Designing a minibinder against a Sphingomonas response regulator receiver protein

The chemical problem at this site is that exposed hydrophobic side chains sit among acidic ones. A binder has to cover a helix bearing leucine, isoleucine, methionine and tyrosine, plus a neighbouring loop, while accommodating the carboxylates around them. The target is a response regulator receiver protein from Sphingomonas, and the binder is a helical chain of 76 residues. All structures here are computer models, and their effects on binding are predicted, not measured.

Target sequence: MMDSPHPSAVVLVVDDETLIRMYAVDVLEDVGFTVIEADGGEDALCTLDQHPEITVLFTDIHMPGPFDGLVLARKVHERRPDIQLIIASGRGRPNRSELPGDGVFFTKPYDGMAVARLIEATERLSCKTSTP

Starting binder: SALEAYFRAAPLSEEERREVTRLFDELRRILREGGEEALARNYDRLRRMFARIPANASLAYEYLRAIFRRLRRRMQ

At the start, the binder's fourth helix makes most of the contacts. Its Ile67 lies against target Leu19 and Met22, while its Tyr63 rests on target Tyr23 and hydrogen-bonds to the backbone of target Tyr110. Binder Arg69 and Arg73 pair with the target's Asp26, and binder Arg70 with its Glu37. All edits are to the binder.

The first variant is I67K/R70V, and predicted binding is much weaker, with no reliable pose. Lys67 puts a charge where isoleucine covered target Leu19 and Met22, and Val70 cannot keep the salt bridge to target Glu37. Either could be responsible.

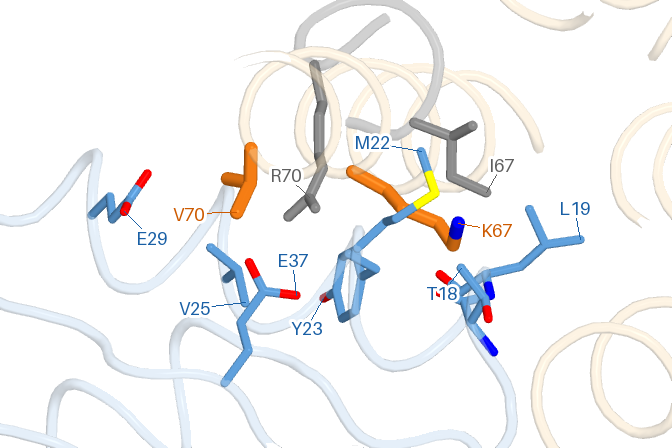
I67K and R70V laid onto the earlier pose near target Leu19, Met22 and Glu37, with old side chains gray, new ones orange and target residues blue. Here and below, any dashes link polar atoms that lie close in one sampled model; a bond that most other predictions lack is treated as absent in the text.

With L12V/V20I, the modelled interaction gets stronger. Neither position, in a loop and the second helix respectively, touches the target consistently before or after. Binder Ala5 gains contact with target Pro109, and Tyr63 replaces Leu3 against target Ile20, so the effect may be indirect. Both edits are kept in the best design so far.

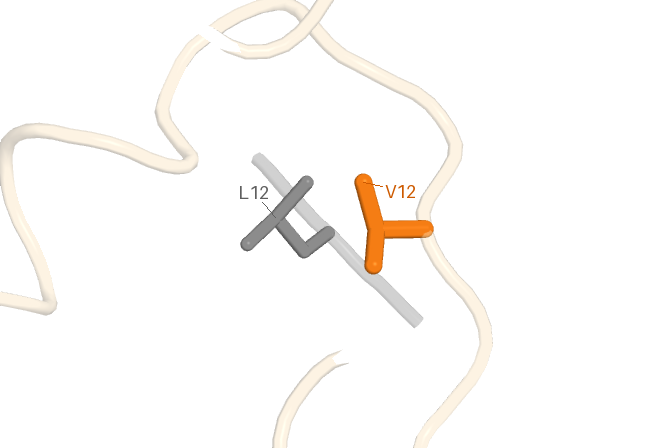
L12V, with no target residue close enough to be drawn.

F24Y/I53V/E62R leaves predicted binding about the same. Tyr24 lies on target Leu19 as phenylalanine did, and position 53 stays out of contact. Arg62 forms a salt bridge with target Asp111, where glutamate only grazed target Tyr23, but the contacts just gained by Ala5 and Tyr63 disappear. The edits are not kept.

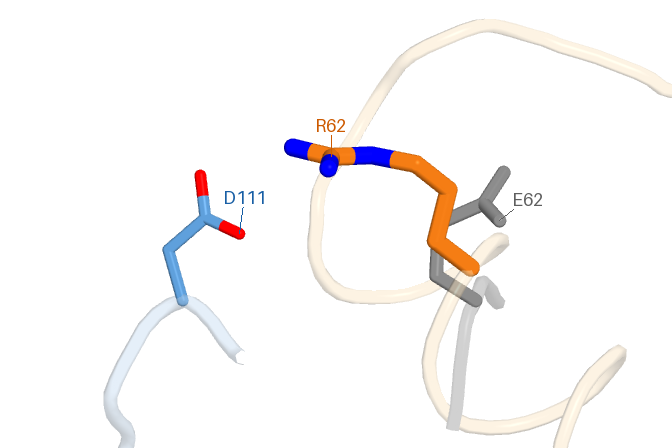
E62R beside target Asp111.

A5F/L31F/R73Q makes the modelled interaction much weaker. Phe5 still meets target Pro109, but Phe31, in the second helix, touches only target Thr18 where leucine also covered Leu19. Neutral Gln73 gives up the salt bridge to target Asp26. Both losses are plausible contributors.

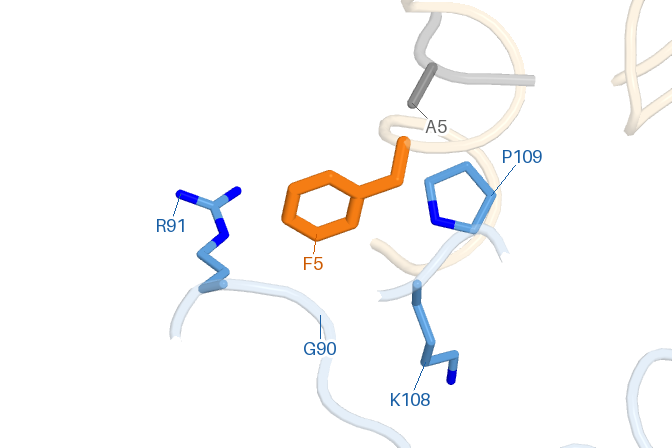
A5F near target Lys108 and Pro109.

For I53A/E62S, predicted binding is weaker. Position 53 in the third helix remains off the target, and Ser62 brushes target Tyr23 much as glutamate did. Binder Ala5 leaves target Pro109 while Leu3 returns to target Ile20, but these contacts offer no clear explanation.

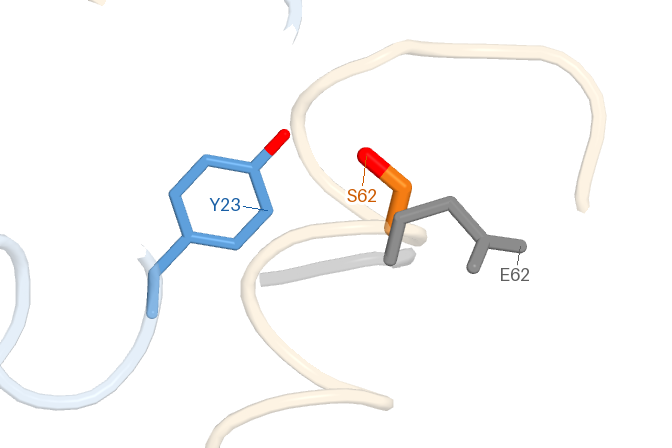
E62S beside target Tyr23.

Next is E62A/I67F, where the modelled interaction gets much weaker. Ala62 hardly meets the target, and Phe67 still covers target Leu19 and Met22. Around it, however, binder Leu31 loses target Leu19, Glu36 moves from target Met22 to Thr18 and Arg21, and Arg70 loses target Glu37. The larger ring may be displacing its neighbours.

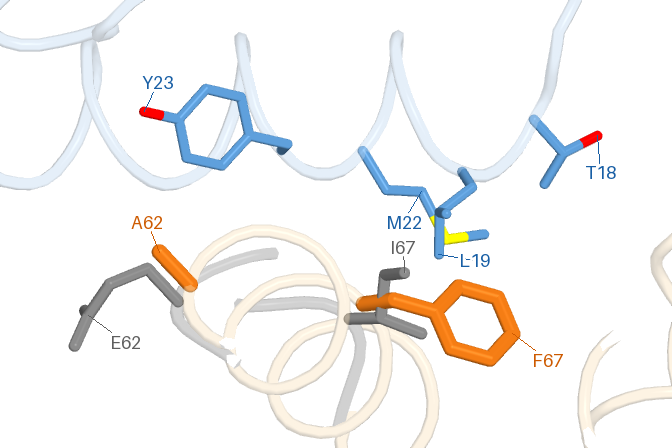
I67F and E62A with target Leu19, Met22 and Tyr23.

E36N/E62L produces no appreciable change in predicted binding. The loop residue at 36 trades packing on target Met22 for a glancing contact with Thr18, and Leu62 only skims target Tyr23. Binder Arg70 switches from target Glu37 to Glu29, suggesting that either acid can serve as its partner. Neither edit is retained.

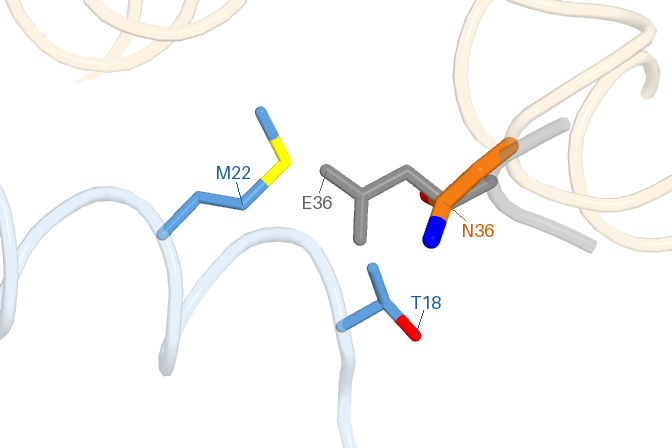
E36N near target Thr18 and Met22.

With N42E/Y43L/Y61I, predicted binding is stronger. The pose shifts, bringing in third-helix positions 42 and 43, which had no lasting contact. Glu42 lies against target Glu17, Thr18 and Leu19 and hydrogen-bonds to the backbone of the last two. That suits a carboxylate, since the first turn of a helix has unpaired amide groups. Leu43 covers target Leu19, while Ile61 stays off the interface.

Binder Arg45 now pairs with target Glu17 and Leu46 meets target Ile20, while Ala5, Tyr6 and Leu27 lose contacts. The gain probably reflects this whole rearrangement, and all three edits carry forward.

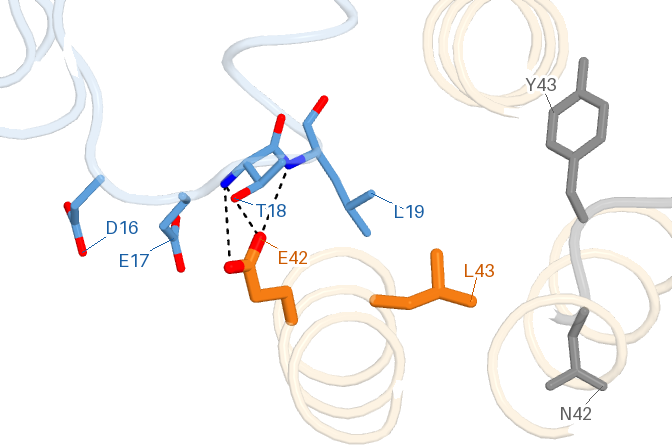
N42E and Y43L near target Glu17, Thr18 and Leu19, with the old binder laid onto the new pose.

The modelled interaction gets stronger with R47F/I53A/E62S. Phe47, like the arginine before it, makes no regular target contact, and Ala53 sits on target Pro109 as isoleucine does in the shifted pose. That pose also puts Glu62 near target Asp111, so serine plausibly relieves a repulsion. I53A/E62S weakened the prediction earlier, and either the new pose or Phe47 could account for the difference. This becomes the best design so far.

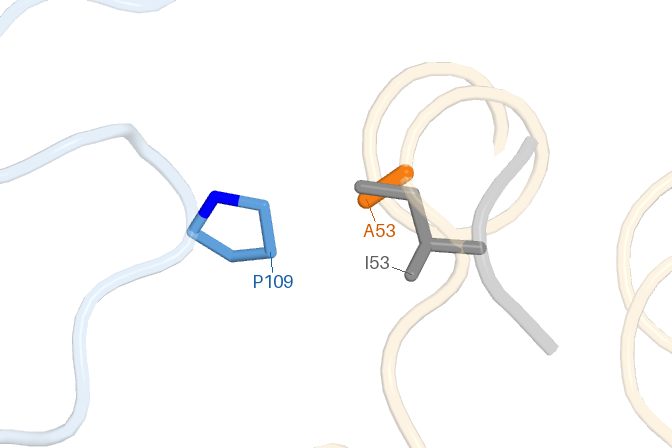
I53A against target Pro109.

R45E/M49V/I67P gives weaker predicted binding. Glu45 forfeits the salt bridge to target Glu17, and the short Val49 scarcely reaches target Pro109, where methionine covered both it and Lys108. Pro67 retains target Leu19 and Met22, but proline lacks a backbone NH and may strain the fourth helix.

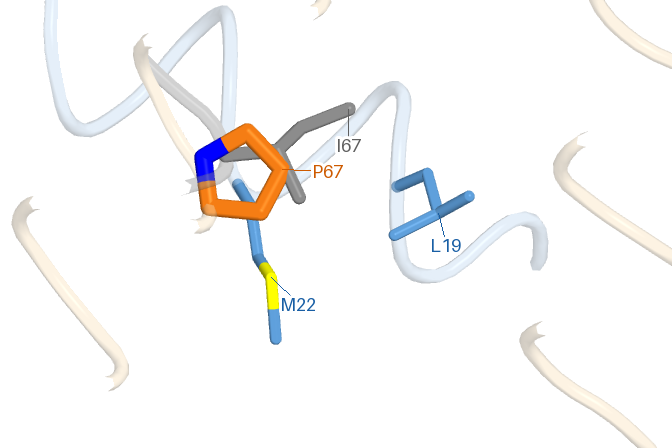
I67P against target Leu19 and Met22.

For A40I/R41E/Y63F, the modelled interaction is much weaker and no dependable pose emerges. Positions 40 and 41 had no stable target contacts. Phe63 lacks the hydroxyl that can bond to the backbone of target Tyr110, making it a natural suspect, though the other edits could disturb the third helix.

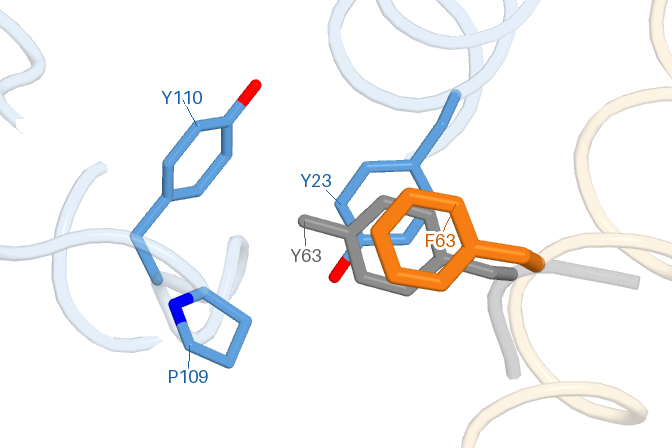
Y63F with target Tyr23, Pro109 and Tyr110.

Predicted binding is much weaker with L46K/L59T/L71I, which yields no convincing pose. The three leucines covered target Ile20, Pro109 with Asp111, and Met22, respectively. Adding a charge, shortening a side chain and moving a branch point may each spoil that packing, and their shares cannot be separated.

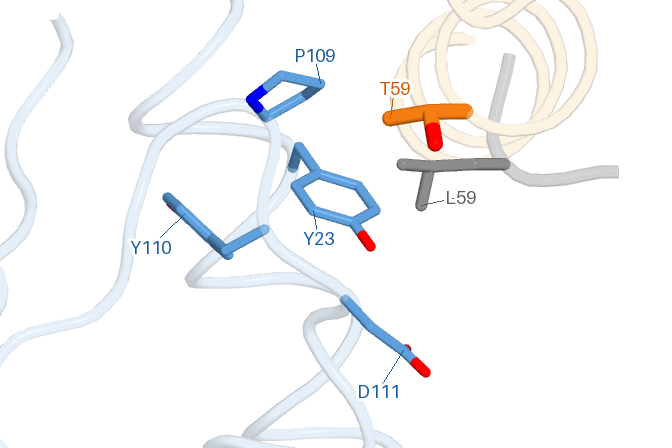
L59T near target Pro109, Tyr110 and Asp111.

V12F/E42N/I61Y makes the modelled interaction much weaker, leaving the pose uncertain. Positions 42 and 61 revert to their starting residues, removing the carboxylate that met the backbone of target Thr18 and Leu19. Positions 12 and 61 were off the interface, but aromatic rings there could alter the binder's own packing.

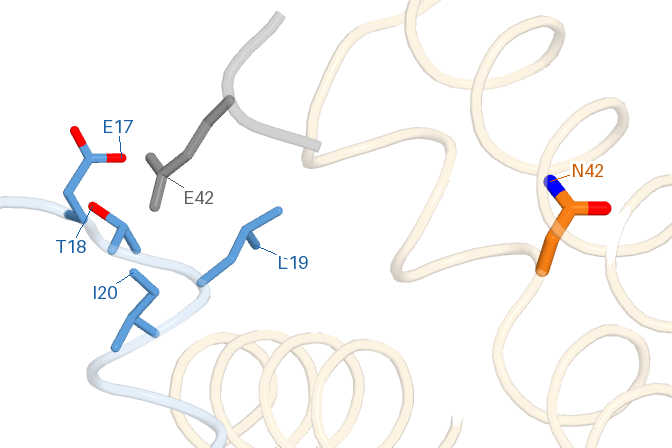
E42N laid onto the earlier pose beside target Glu17, Thr18 and Leu19.

With E42D/R74E, predicted binding is essentially unchanged. The shorter Asp42 keeps target Leu19 but loses the backbone hydrogen bonds, along with the close approach to negatively charged target Glu17. Glu74 largely withdraws from target Met22. Binder Arg45 loses its salt bridge, while Arg70 and Arg73 gain bridges to target Glu37 and Asp26, perhaps compensating. The backbone bonds therefore appear dispensable here, and the best design so far stands.

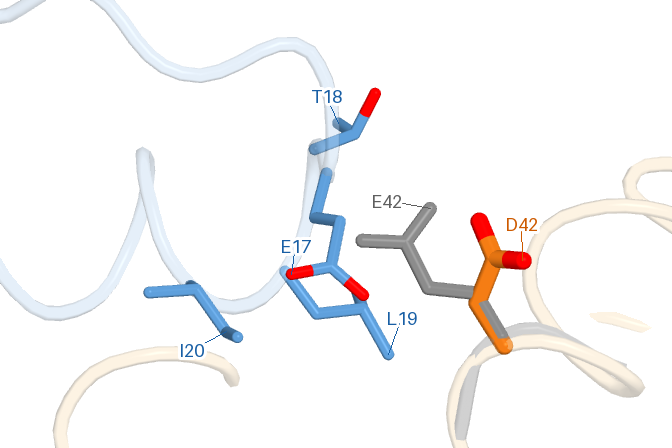
E42D near target Glu17, Thr18 and Leu19.

L46D/A66Q/R74M leads to much weaker predicted binding. Asp46 places a carboxylate against target Ile20 and near target Glu17, a poor match for both. Gln66 extends alanine's contacts with target Tyr23 and Asp26 to Val27, and Met74 stays on target Met22. Binder Tyr63 loses its hydrogen bond and Met49 leaves target Pro109, suggesting a disturbance across the site.

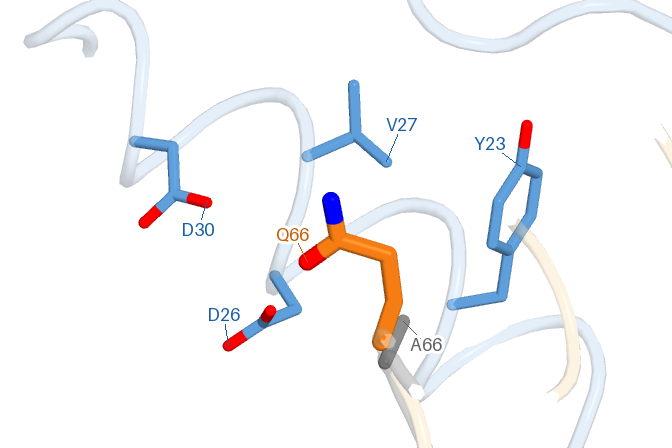
A66Q with target Tyr23, Asp26 and Val27.

The modelled interaction holds about level with L39I/A66D/R73K. Ile39 adds target Leu19 to its contact with Thr18, and Asp66 keeps alanine's contacts but brings its charge close to target Asp26. Lys73 drops the salt bridge to target Glu29, while binder Arg70 gains one to Glu37. Gains and losses may cancel, and the edits are set aside.

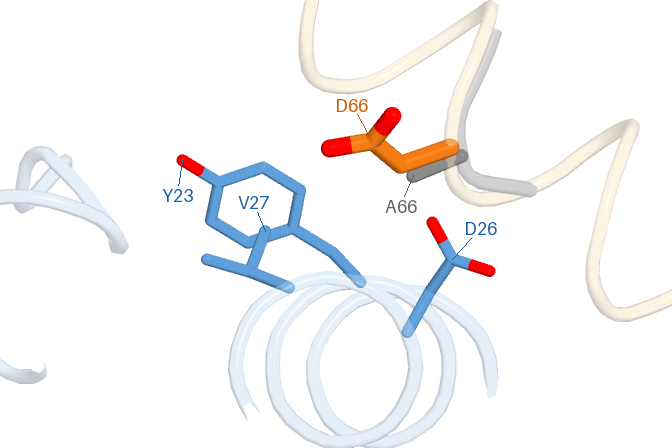
A66D beside target Tyr23 and Asp26.

For E42Y/M49L/L71F, predicted binding is weaker. Tyr42 touches only target Leu19, without glutamate's backbone bonds, and Leu49 preserves contact with target Lys108 and Pro109. Phe71 leaves target Met22, and binder Ala53 leaves target Pro109. Since Asp42 also lacked those bonds, the lost packing or lost negative charge may matter more.

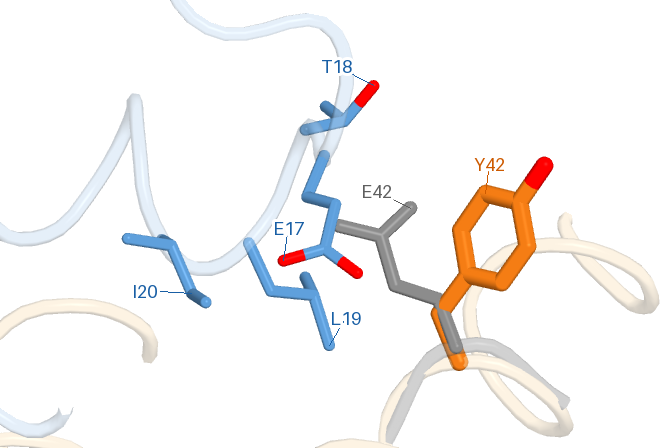
E42Y near target Glu17, Thr18 and Leu19.

The best design overall carries L12V/V20I/N42E/Y43L/R47F/I53A/Y61I/E62S. Its interface is confidently modelled, and its predicted binding is much stronger than that of the starting design.

Final binder: SALEAYFRAAPVSEEERREITRLFDELRRILREGGEEALARELDRLFRMFARAPANASLAISYLRAIFRRLRRRMQ

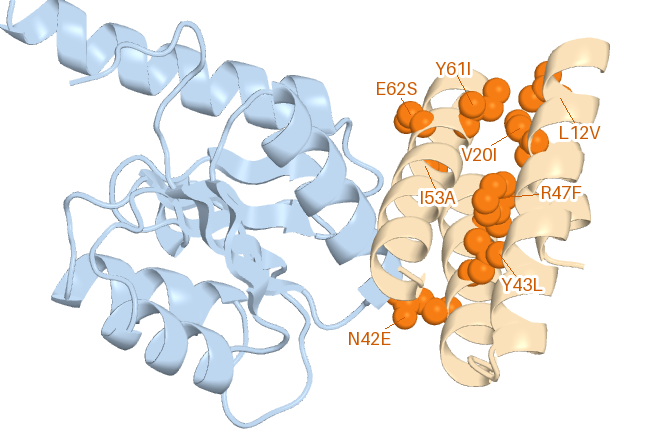
The final complex, with the target pale blue, the binder pale orange and side chains that differ from the start as orange spheres.

The predictions favor a binder that covers the target's hydrophobic patches with its third and fourth helices, although grouped edits make each position's preference an inference. Aliphatic side chains suit binder Leu43, Leu46, Ile67 and Leu71, which lie over target Leu19, Ile20 and Met22. Binder Met49, Phe50, Ala53 and Leu59 surround target Pro109, and Tyr63 supplies both a ring for target Tyr23 and a hydroxyl for the Tyr110 backbone.

Among polar residues, the models favor an acid at binder position 42, by the start of the target helix, and a small neutral residue at 62 in the final pose. Arginines at 45, 69, 70 and 73 complement target Glu17, Asp26 and Glu29, though individual salt bridges seem exchangeable. The predictions argue against charges at binder positions 46 and 67, proline at 67, aromatic rings at 67 or 71, and removing the hydroxyl of Tyr63.